Reshaping a minibinder against a Thermodesulfobacteriota phosphoesterase

The site on this phosphoesterase from Thermodesulfobacteriota poses a problem of mixed chemistry. Leucines on its helices lie beside hydroxyl groups, acidic side chains and loops, so a binder has to cover nonpolar surface while compensating any polar group it takes out of water. Ours is a helical minibinder of 91 residues. Every structure and binding outcome here comes from computational prediction rather than measurement.

The target sequence, which may be a single domain of the protein, is: MKKIAVLSDTHFNTLSEATALVEHLLTSCFSSVDAVIHAGDLVHPELGLLFDGLPFYSVQGNMDCSQPGVPLQRILTIESWRIGVVHGWGPKDDLEQRMLEHFAPAHLDCLIYGHSHHPICHRVGGILVVNPGSAADRRSEPWHSVALLHVGETLEAEIINIDAL

The starting binder is: SLAQQLARQFQALMREGEREVAKEPDQGDPDVLKFKSEMQQLLRIFEENMRKVQRGENVADALKDMKIAVFLLARAIRRFKRQMREKRARQ

Predicted starting complex, target first:
């Protein structure tokens, strides 16, 4: 079984700010993860350095500058599961439905998106849908959050309230 | 100065990292390439913040980020050395 760290909308202003949070996560809920997925709005393009050599898969969010090797969307295959990653765009109303429609031809097993800062973890028509929320910018949410993706014979995810760690 | 001390530490770590890379027979190894890329990214971060210090811009924050770059480079070197030892042990 693989454990995948899932983040989005971190919006860090300085490297030192980001380092403190990531170190905390790596010593708690992200201990022993095999890779990291970031669904956009990093904002520091070097954020992957903080994850100490772990594979780091990111997509460009609305607040990100274009970077080589960081696409607007990804389809990852992990243990034969097809995982789509996109930041998302437009109004928060029906955001999930629009992202699912966007990826409909890809026949995903899992969709990961961000943009709303609102954590989501549920299934829609057999597709596992995950929005990790934000670890640093919770907006109106009661807490800051991330997600874990558990990849093995089954595909499951959980939202983690990181203010309780 | 603190900036000069950090620069000396960072340079020493960069030389150590380069020596560790030079030991590896397979320069195309994905772990070697990733480590080389990490060193270059950390160098860019360190130099950018050194320039801020030299210009008197956000000096306290820039020095803090330089300290972080030193820490991250040291950690990356330790990880790289461990990875290469483990690969040799599997041979």
């Amino acid at each position: 079984m693989k454990k995948i760290a899932v983040l989005s909308d971190t919006h860090f202003n300085t490297l030192s700010e980001a380092t403190a949070l990531v170190e905390h996560l790596l010593t708690s809920c992200f201990s022993s993860v095999d890779a990291v997925i970031h669904a956009g709005d990093l904002v520091h393009p070097e954020l992957g350095l903080l994850f100490d050599g772990l594979p780091f898969y990111s997509v460009q969010g609305n607040m990100d500058c274009s970077q080589p090797g960081v696409p607007l969307q990804r389809i990852l295959t992990i243990e034969s599961w097809r995982i789509g990653v996109v930041h998302g765009w437009g109004p928060k109303d029906d955001l999930e439905q629009r992202m699912l429609e966007h990826f409909a031809p890809a026949h995903l097993d899992c969709l990961i998106y961000g943009h709303s800062h609102h954590p989501i973890c549920h299934r829609v028509g057999g597709i596992l849908v995950v929005n990790p929320g934000s670890a640093a910018d919770r907006r109106s949410e009661p807490w800051h959050s991330v997600a874990l993706l558990h990849v093995g014979e089954t595909l499951e995810a959980e939202i983690i309230n990181i203010d309780a760690l | 100065s603190l900036a000069q001390q950090l620069a000396r530490q960072f340079q020493a770590l960069m030389r150590e990292g380069e020596r560790e890379v030079a030991k590896e027979p397979d320069q195309g190894d994905p772990d070697v390439l990733k480590f080389k890329s990490e060193m270059q990214q950390l160098l860019r971060i360190f130099e950018e913040n050194m320039r801020k210090v030299q210009r008197g811009e956000n000096v306290a924050d820039a020095l803090k980020d330089m300290k972080i770059a030193v820490f991250l480079l040291a950690r990356a070197i330790r990880r790289f050395k461990r990875q290469m030892r483990e690969k040799r042990a599997r041979q």

At the outset, the binder's second helix lays E38, Q41 and L42 against target L49, and I45 against target L15 and E46. Its third helix runs from target L15 and S16, met by D65 and I68, to target D52, which pairs with R75 and R79.

We begin with I to L at position 68, on the third helix. With this replacement the complex is predicted to form more readily, and it is kept. Isoleucine touches target L15, S16 and T19, whereas leucine rests on just L15 and T19. Elsewhere, binder Q41 and R44 gain polar contacts with target E46, while I45 and D65 stop packing against target L15. Moving the side chain's branch point may let the helices settle more favorably.

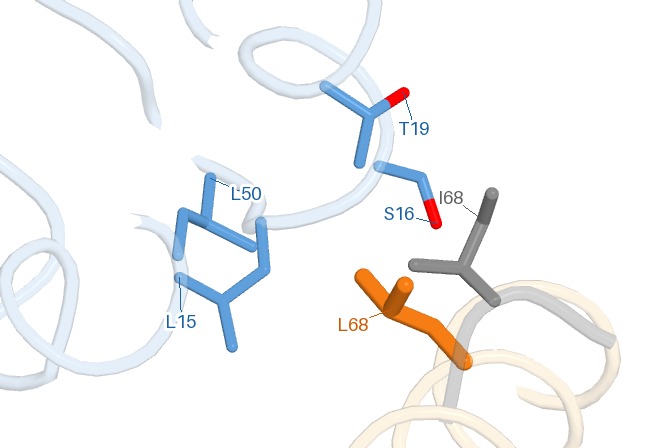
I to L at position 68 near target L15, S16, T19 and L50, with the old side chain gray, the new one orange and target residues blue. Here and below, any dashes link polar atoms that lie close in one sampled model; a bond that most other predictions lack is treated as absent in the text.

Next is D to W at position 65, which gives a far weaker predicted binder than the best design so far. The aspartate hydrogen-bonds to both the backbone and side chain of target S16. With tryptophan, no reliable arrangement of the complex emerges. A bulky ring presumably cannot stand in for the carboxylate, and D65 stays.

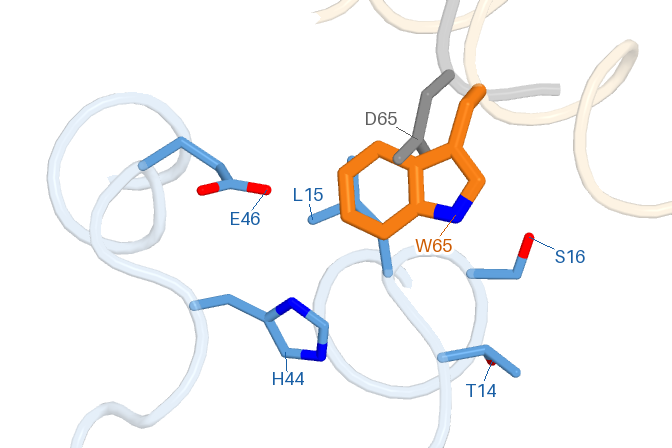
D to W at position 65, with target T14, L15, S16, H44 and E46.

The variant with K to L at position 64 is predicted to bind much less strongly, and is dropped. Lysine only grazes target S16, yet the leucine variant cannot be placed with confidence. So slight a contact does not explain so large a loss.

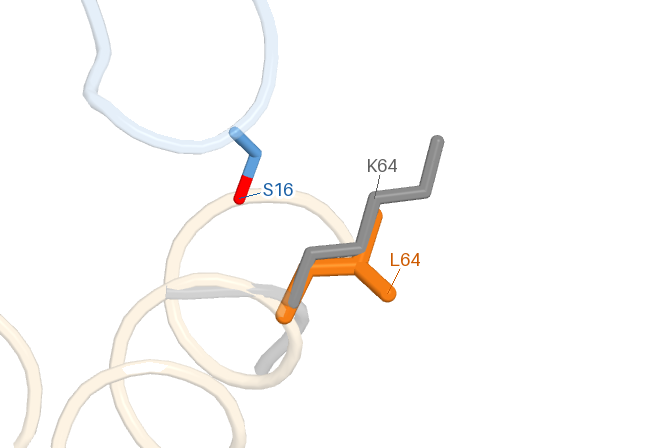
K to L at position 64, beside target S16.

For Q to S at position 41, on the second helix, computed affinity comes out ahead of the best design so far. Glutamine hydrogen-bonds to target E46 and lies against E46 and L49. Serine keeps only the hydrogen bond, suggesting that the packing is dispensable and that a short, less flexible donor holds the carboxylate at lower cost. S41 is carried forward with L68.

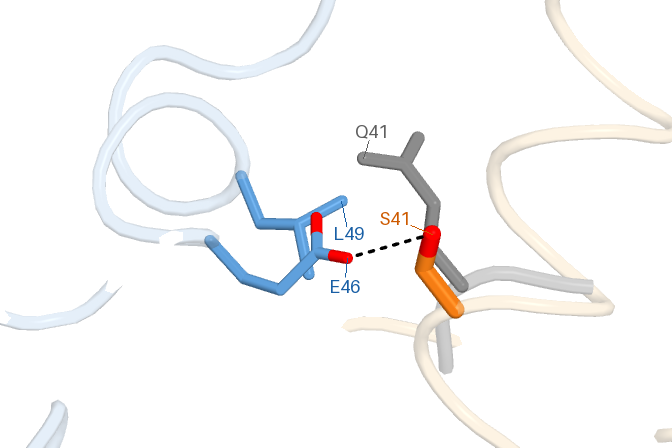
Q to S at position 41, with target E46 and L49.

E to Q at position 38, a turn earlier, brings a predicted loss of affinity. Glutamate rests on target L49. Glutamine keeps that contact and adds packing and a backbone hydrogen bond at target P45. The binder shifts, gaining contacts with target P68, P45 and E46, but K34 leaves target G53, L42 leaves target L49, and R44 loses its salt bridge to target E46. The losses apparently outweigh the gains, and E38 remains.

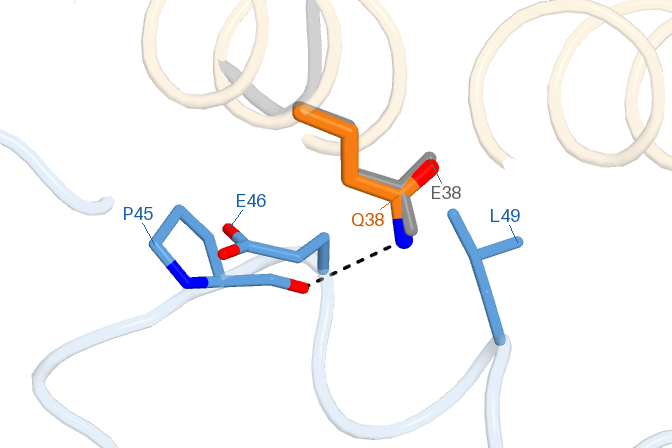
E to Q at position 38 near target P45, E46 and L49, with the old binder laid onto the new pose.

If the binder takes D to S at position 65, the complex is expected to form far less readily. Aspartate's hydrogen bonds to target S16 give way to a glancing contact. Serine is polar, but probably too short to take over, and it lacks the charge. The replacement is discarded.

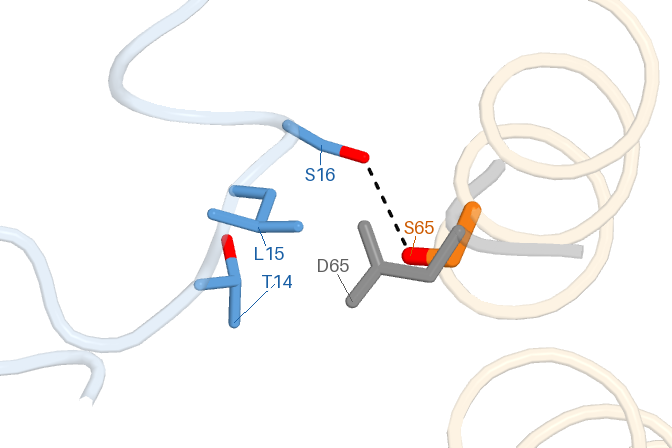
D to S at position 65, with target T14, L15 and S16.

The next round combines L to V at position 42 with R to N at position 75, giving a much weaker predicted binder. Beforehand, L42 covers target L49, while R75, on the third helix, forms a salt bridge with target D52 and a hydrogen bond to the backbone of L50. The variant finds no dependable placement. Both side chains are shortened and a charge is removed, so we cannot apportion the loss. Neither replacement is kept.

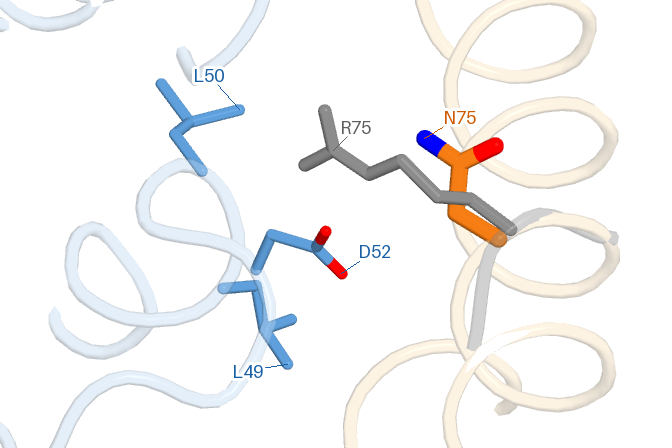
R to N at position 75 near target L49, L50 and D52, with the variant laid onto the earlier design's pose.

With D to T at position 65, the variant is modelled to bind less strongly than the best design so far, and is set aside. Like serine, threonine loses the hydrogen bonds and hardly meets target S16, again suggesting that a short hydroxyl side chain is a poor substitute. The contacts do not say why its penalty is smaller.

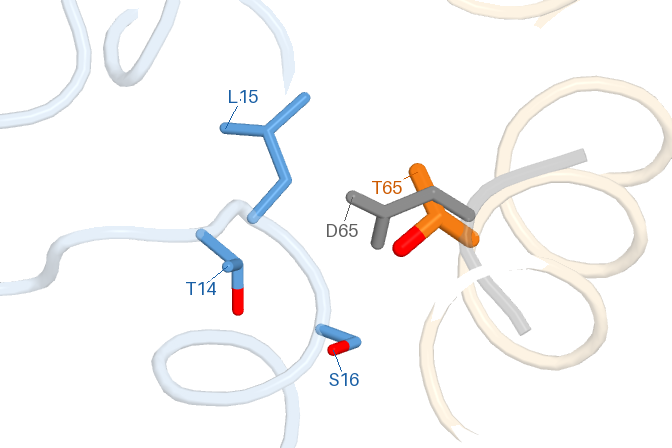
D to T at position 65, with target T14, L15 and S16.

For D to E at position 65, predicted affinity comes out far ahead, and E65 joins the design. Glutamate preserves the hydrogen bonds to target S16, adds one to the backbone of L15, and lies against T14. Here a target loop enters a helix, where backbone NH groups typically lack partners and welcome a negative charge. The extra methylene plausibly brings the carboxylate within better reach of them.

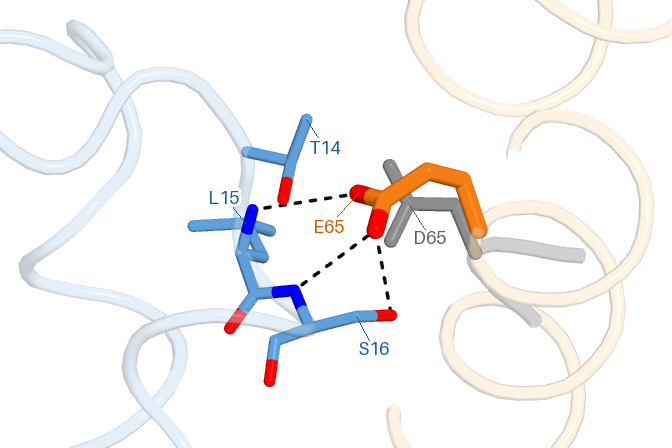
D to E at position 65, with target T14, L15 and S16.

K to L at position 34 together with A to G at position 74 yields a predicted gain in affinity, and both are kept. On the second helix, lysine sits against target G53, whereas leucine only brushes target P45, G69 and V70. Position 74, on the third, has no consistent target contact before or after. The binder shifts so that L33 meets target P68, and S37 and E38 meet target P45. Meanwhile L42 gives up target L49, and R44 and I45 lose their contacts with target E46. The new packing on prolines may account for the gain, but neither replacement can be credited alone.

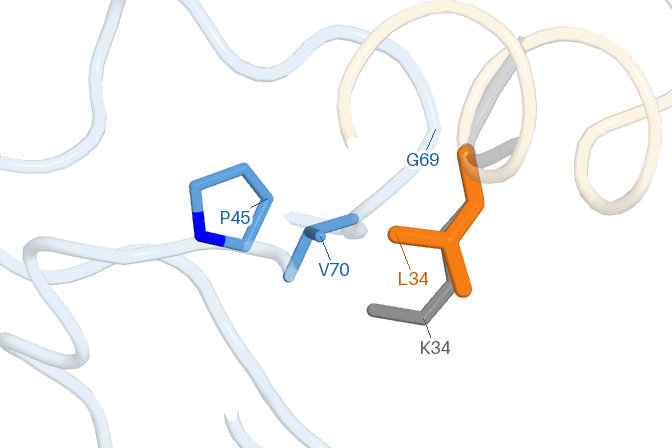
K to L at position 34 near target P45, G69 and V70, with the old binder laid onto the new pose.

With E to R at position 65, the complex is predicted to form less readily. Glutamate's hydrogen bonds to target L15 and S16 disappear, and the binder sits differently, with arginine touching target L15, hydrogen-bonding to H44 and forming a salt bridge with E46. Arginine's side chain cannot accept hydrogen bonds from backbone NH groups, and its new partners seem not to compensate. E65 stays.

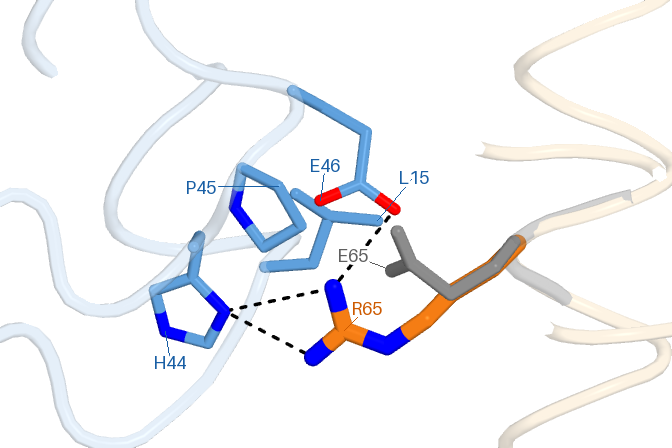
E to R at position 65 near target L15, H44, P45 and E46, with the old binder laid onto the new pose.

Pairing I to A at position 45 with R to S at position 75 makes a far weaker predicted binder, which is not retained. I45 lies against target L15, which alanine scarcely reaches. R75 now holds the backbone of target L49 and the carboxylate of D52, while serine only skims L49. Binder R79 gains a contact with target L49, apparently to little avail. The lost nonpolar packing, the lost polar bonds or both could be responsible.

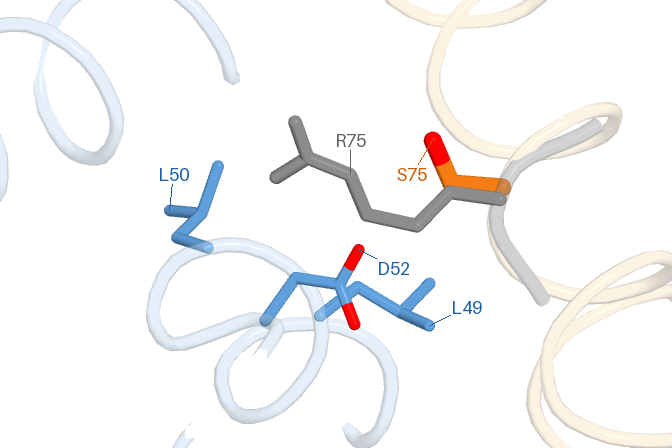
R to S at position 75, with target L49, L50 and D52.

The variant with L to K at position 42 is computed to bind much less strongly than the best design so far. By now L42 lies against target E46, so one might expect lysine to make a salt bridge, but no convincing complex emerges. The position may be too enclosed for a charge, or leucine may help support the binder's own helices. L42 remains.

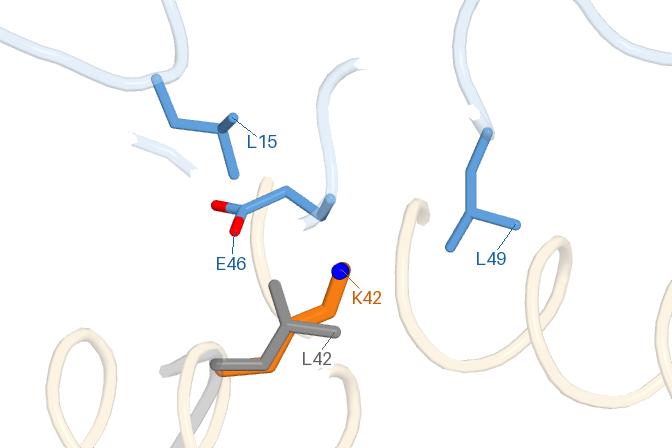
L to K at position 42, with target L15, E46 and L49.

For L to N at position 68, predicted affinity comes out behind, and leucine stays. Leucine packs against target L15 and S16, while asparagine still touches L15 and hydrogen-bonds to S16. That bond probably fails to repay the cost of taking an amide out of water next to a nonpolar side chain.

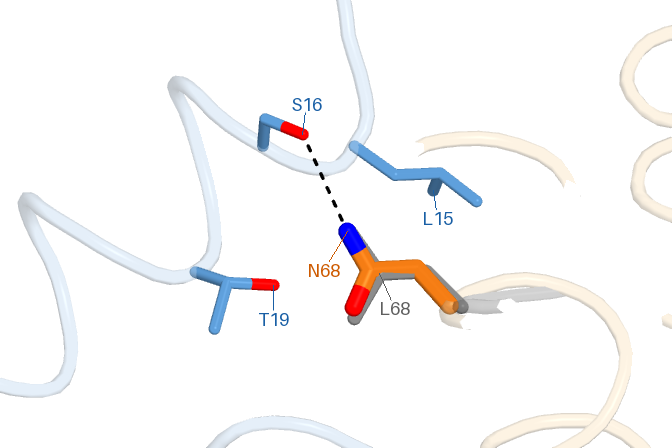
L to N at position 68, with target L15, S16 and T19.

R to Q at position 75 brings a predicted loss of affinity and is not kept. Glutamine hydrogen-bonds to target D52, but arginine's salt bridge, its packing and its hold on the backbone of target L49 are gone. With this position changed alone, we have better grounds to infer that reach and positive charge matter here.

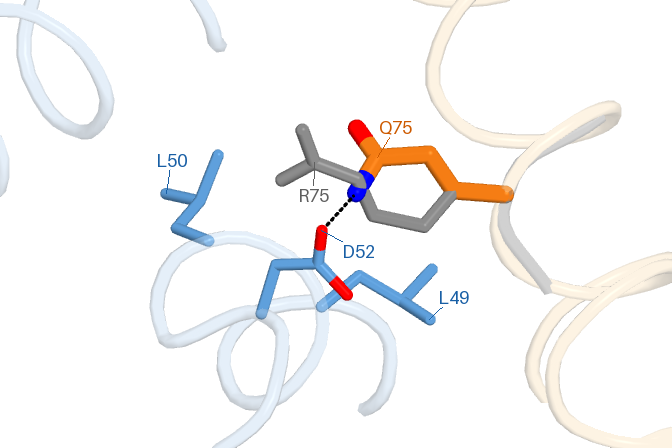
R to Q at position 75, with target L49, L50 and D52.

If the binder takes both E to N at position 65 and L to Q at position 68, the complex is expected to form far less readily. Asparagine keeps the hydrogen bonds to target S16 but loses glutamate's contacts with T14 and L15. Glutamine stays on target L15, trading packing on S16 for a hydrogen bond to T19, and binder E38 comes away from target E46. This fits a preference for a long acid at 65 and a nonpolar residue at 68, although the effects cannot be separated. Both replacements are dropped.

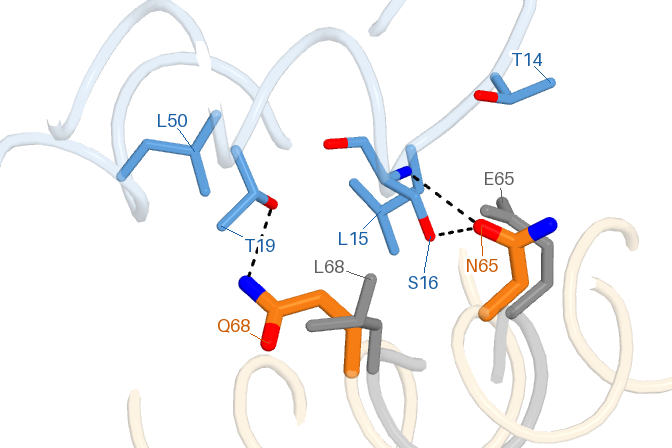
E to N at position 65 and L to Q at position 68, with target T14, L15, S16, T19 and L50.

The best design overall therefore differs from the start by L34, S41, E65, L68 and G74. It is predicted to bind far better than the starting binder, and its interface is modelled with confidence.

Its sequence is: SLAQQLARQFQALMREGEREVAKEPDQGDPDVLLFKSEMQSLLRIFEENMRKVQRGENVADALKEMKLAVFLLGRAIRRFKRQMREKRARQ

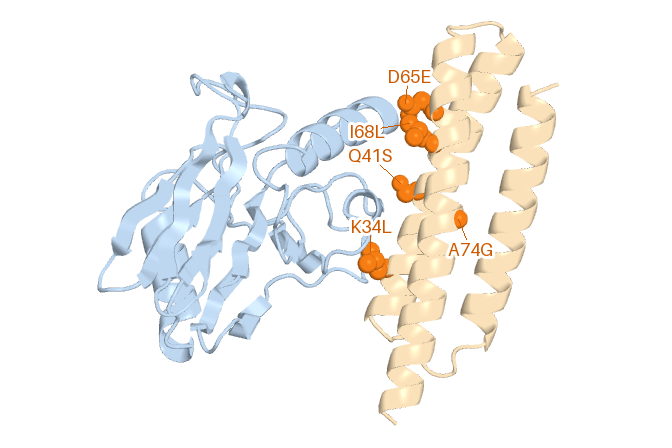
The whole final complex, with the target pale blue, the binder pale orange and side chains that differ from the start shown as orange spheres.

On the binder's third helix, the predictions favor a nonpolar middle between charged ends. Glutamate at 65 reaches the backbone of target L15 and S16, leucines at 68 and 72 cover the patch formed by target L15, L49 and L50, and arginine at 75 engages target D52 and the nearby backbone. On the second helix, they favor a small donor, serine, at 41 for target E46, leucine over lysine at 42, and glutamate over glutamine at 38. Binder I45 meets target L15, and L33 and S37 meet target P68 and P45 respectively, although these positions, like 72, are never varied alone.

The predictions argue against short, neutral or positive side chains at 65, polar amides at 68, shorter uncharged residues at 75 and leucine at 64. They also caution against judging a replacement by a new hydrogen bond or salt bridge alone, since at this site such a bond repeatedly fails to make up for what it displaces.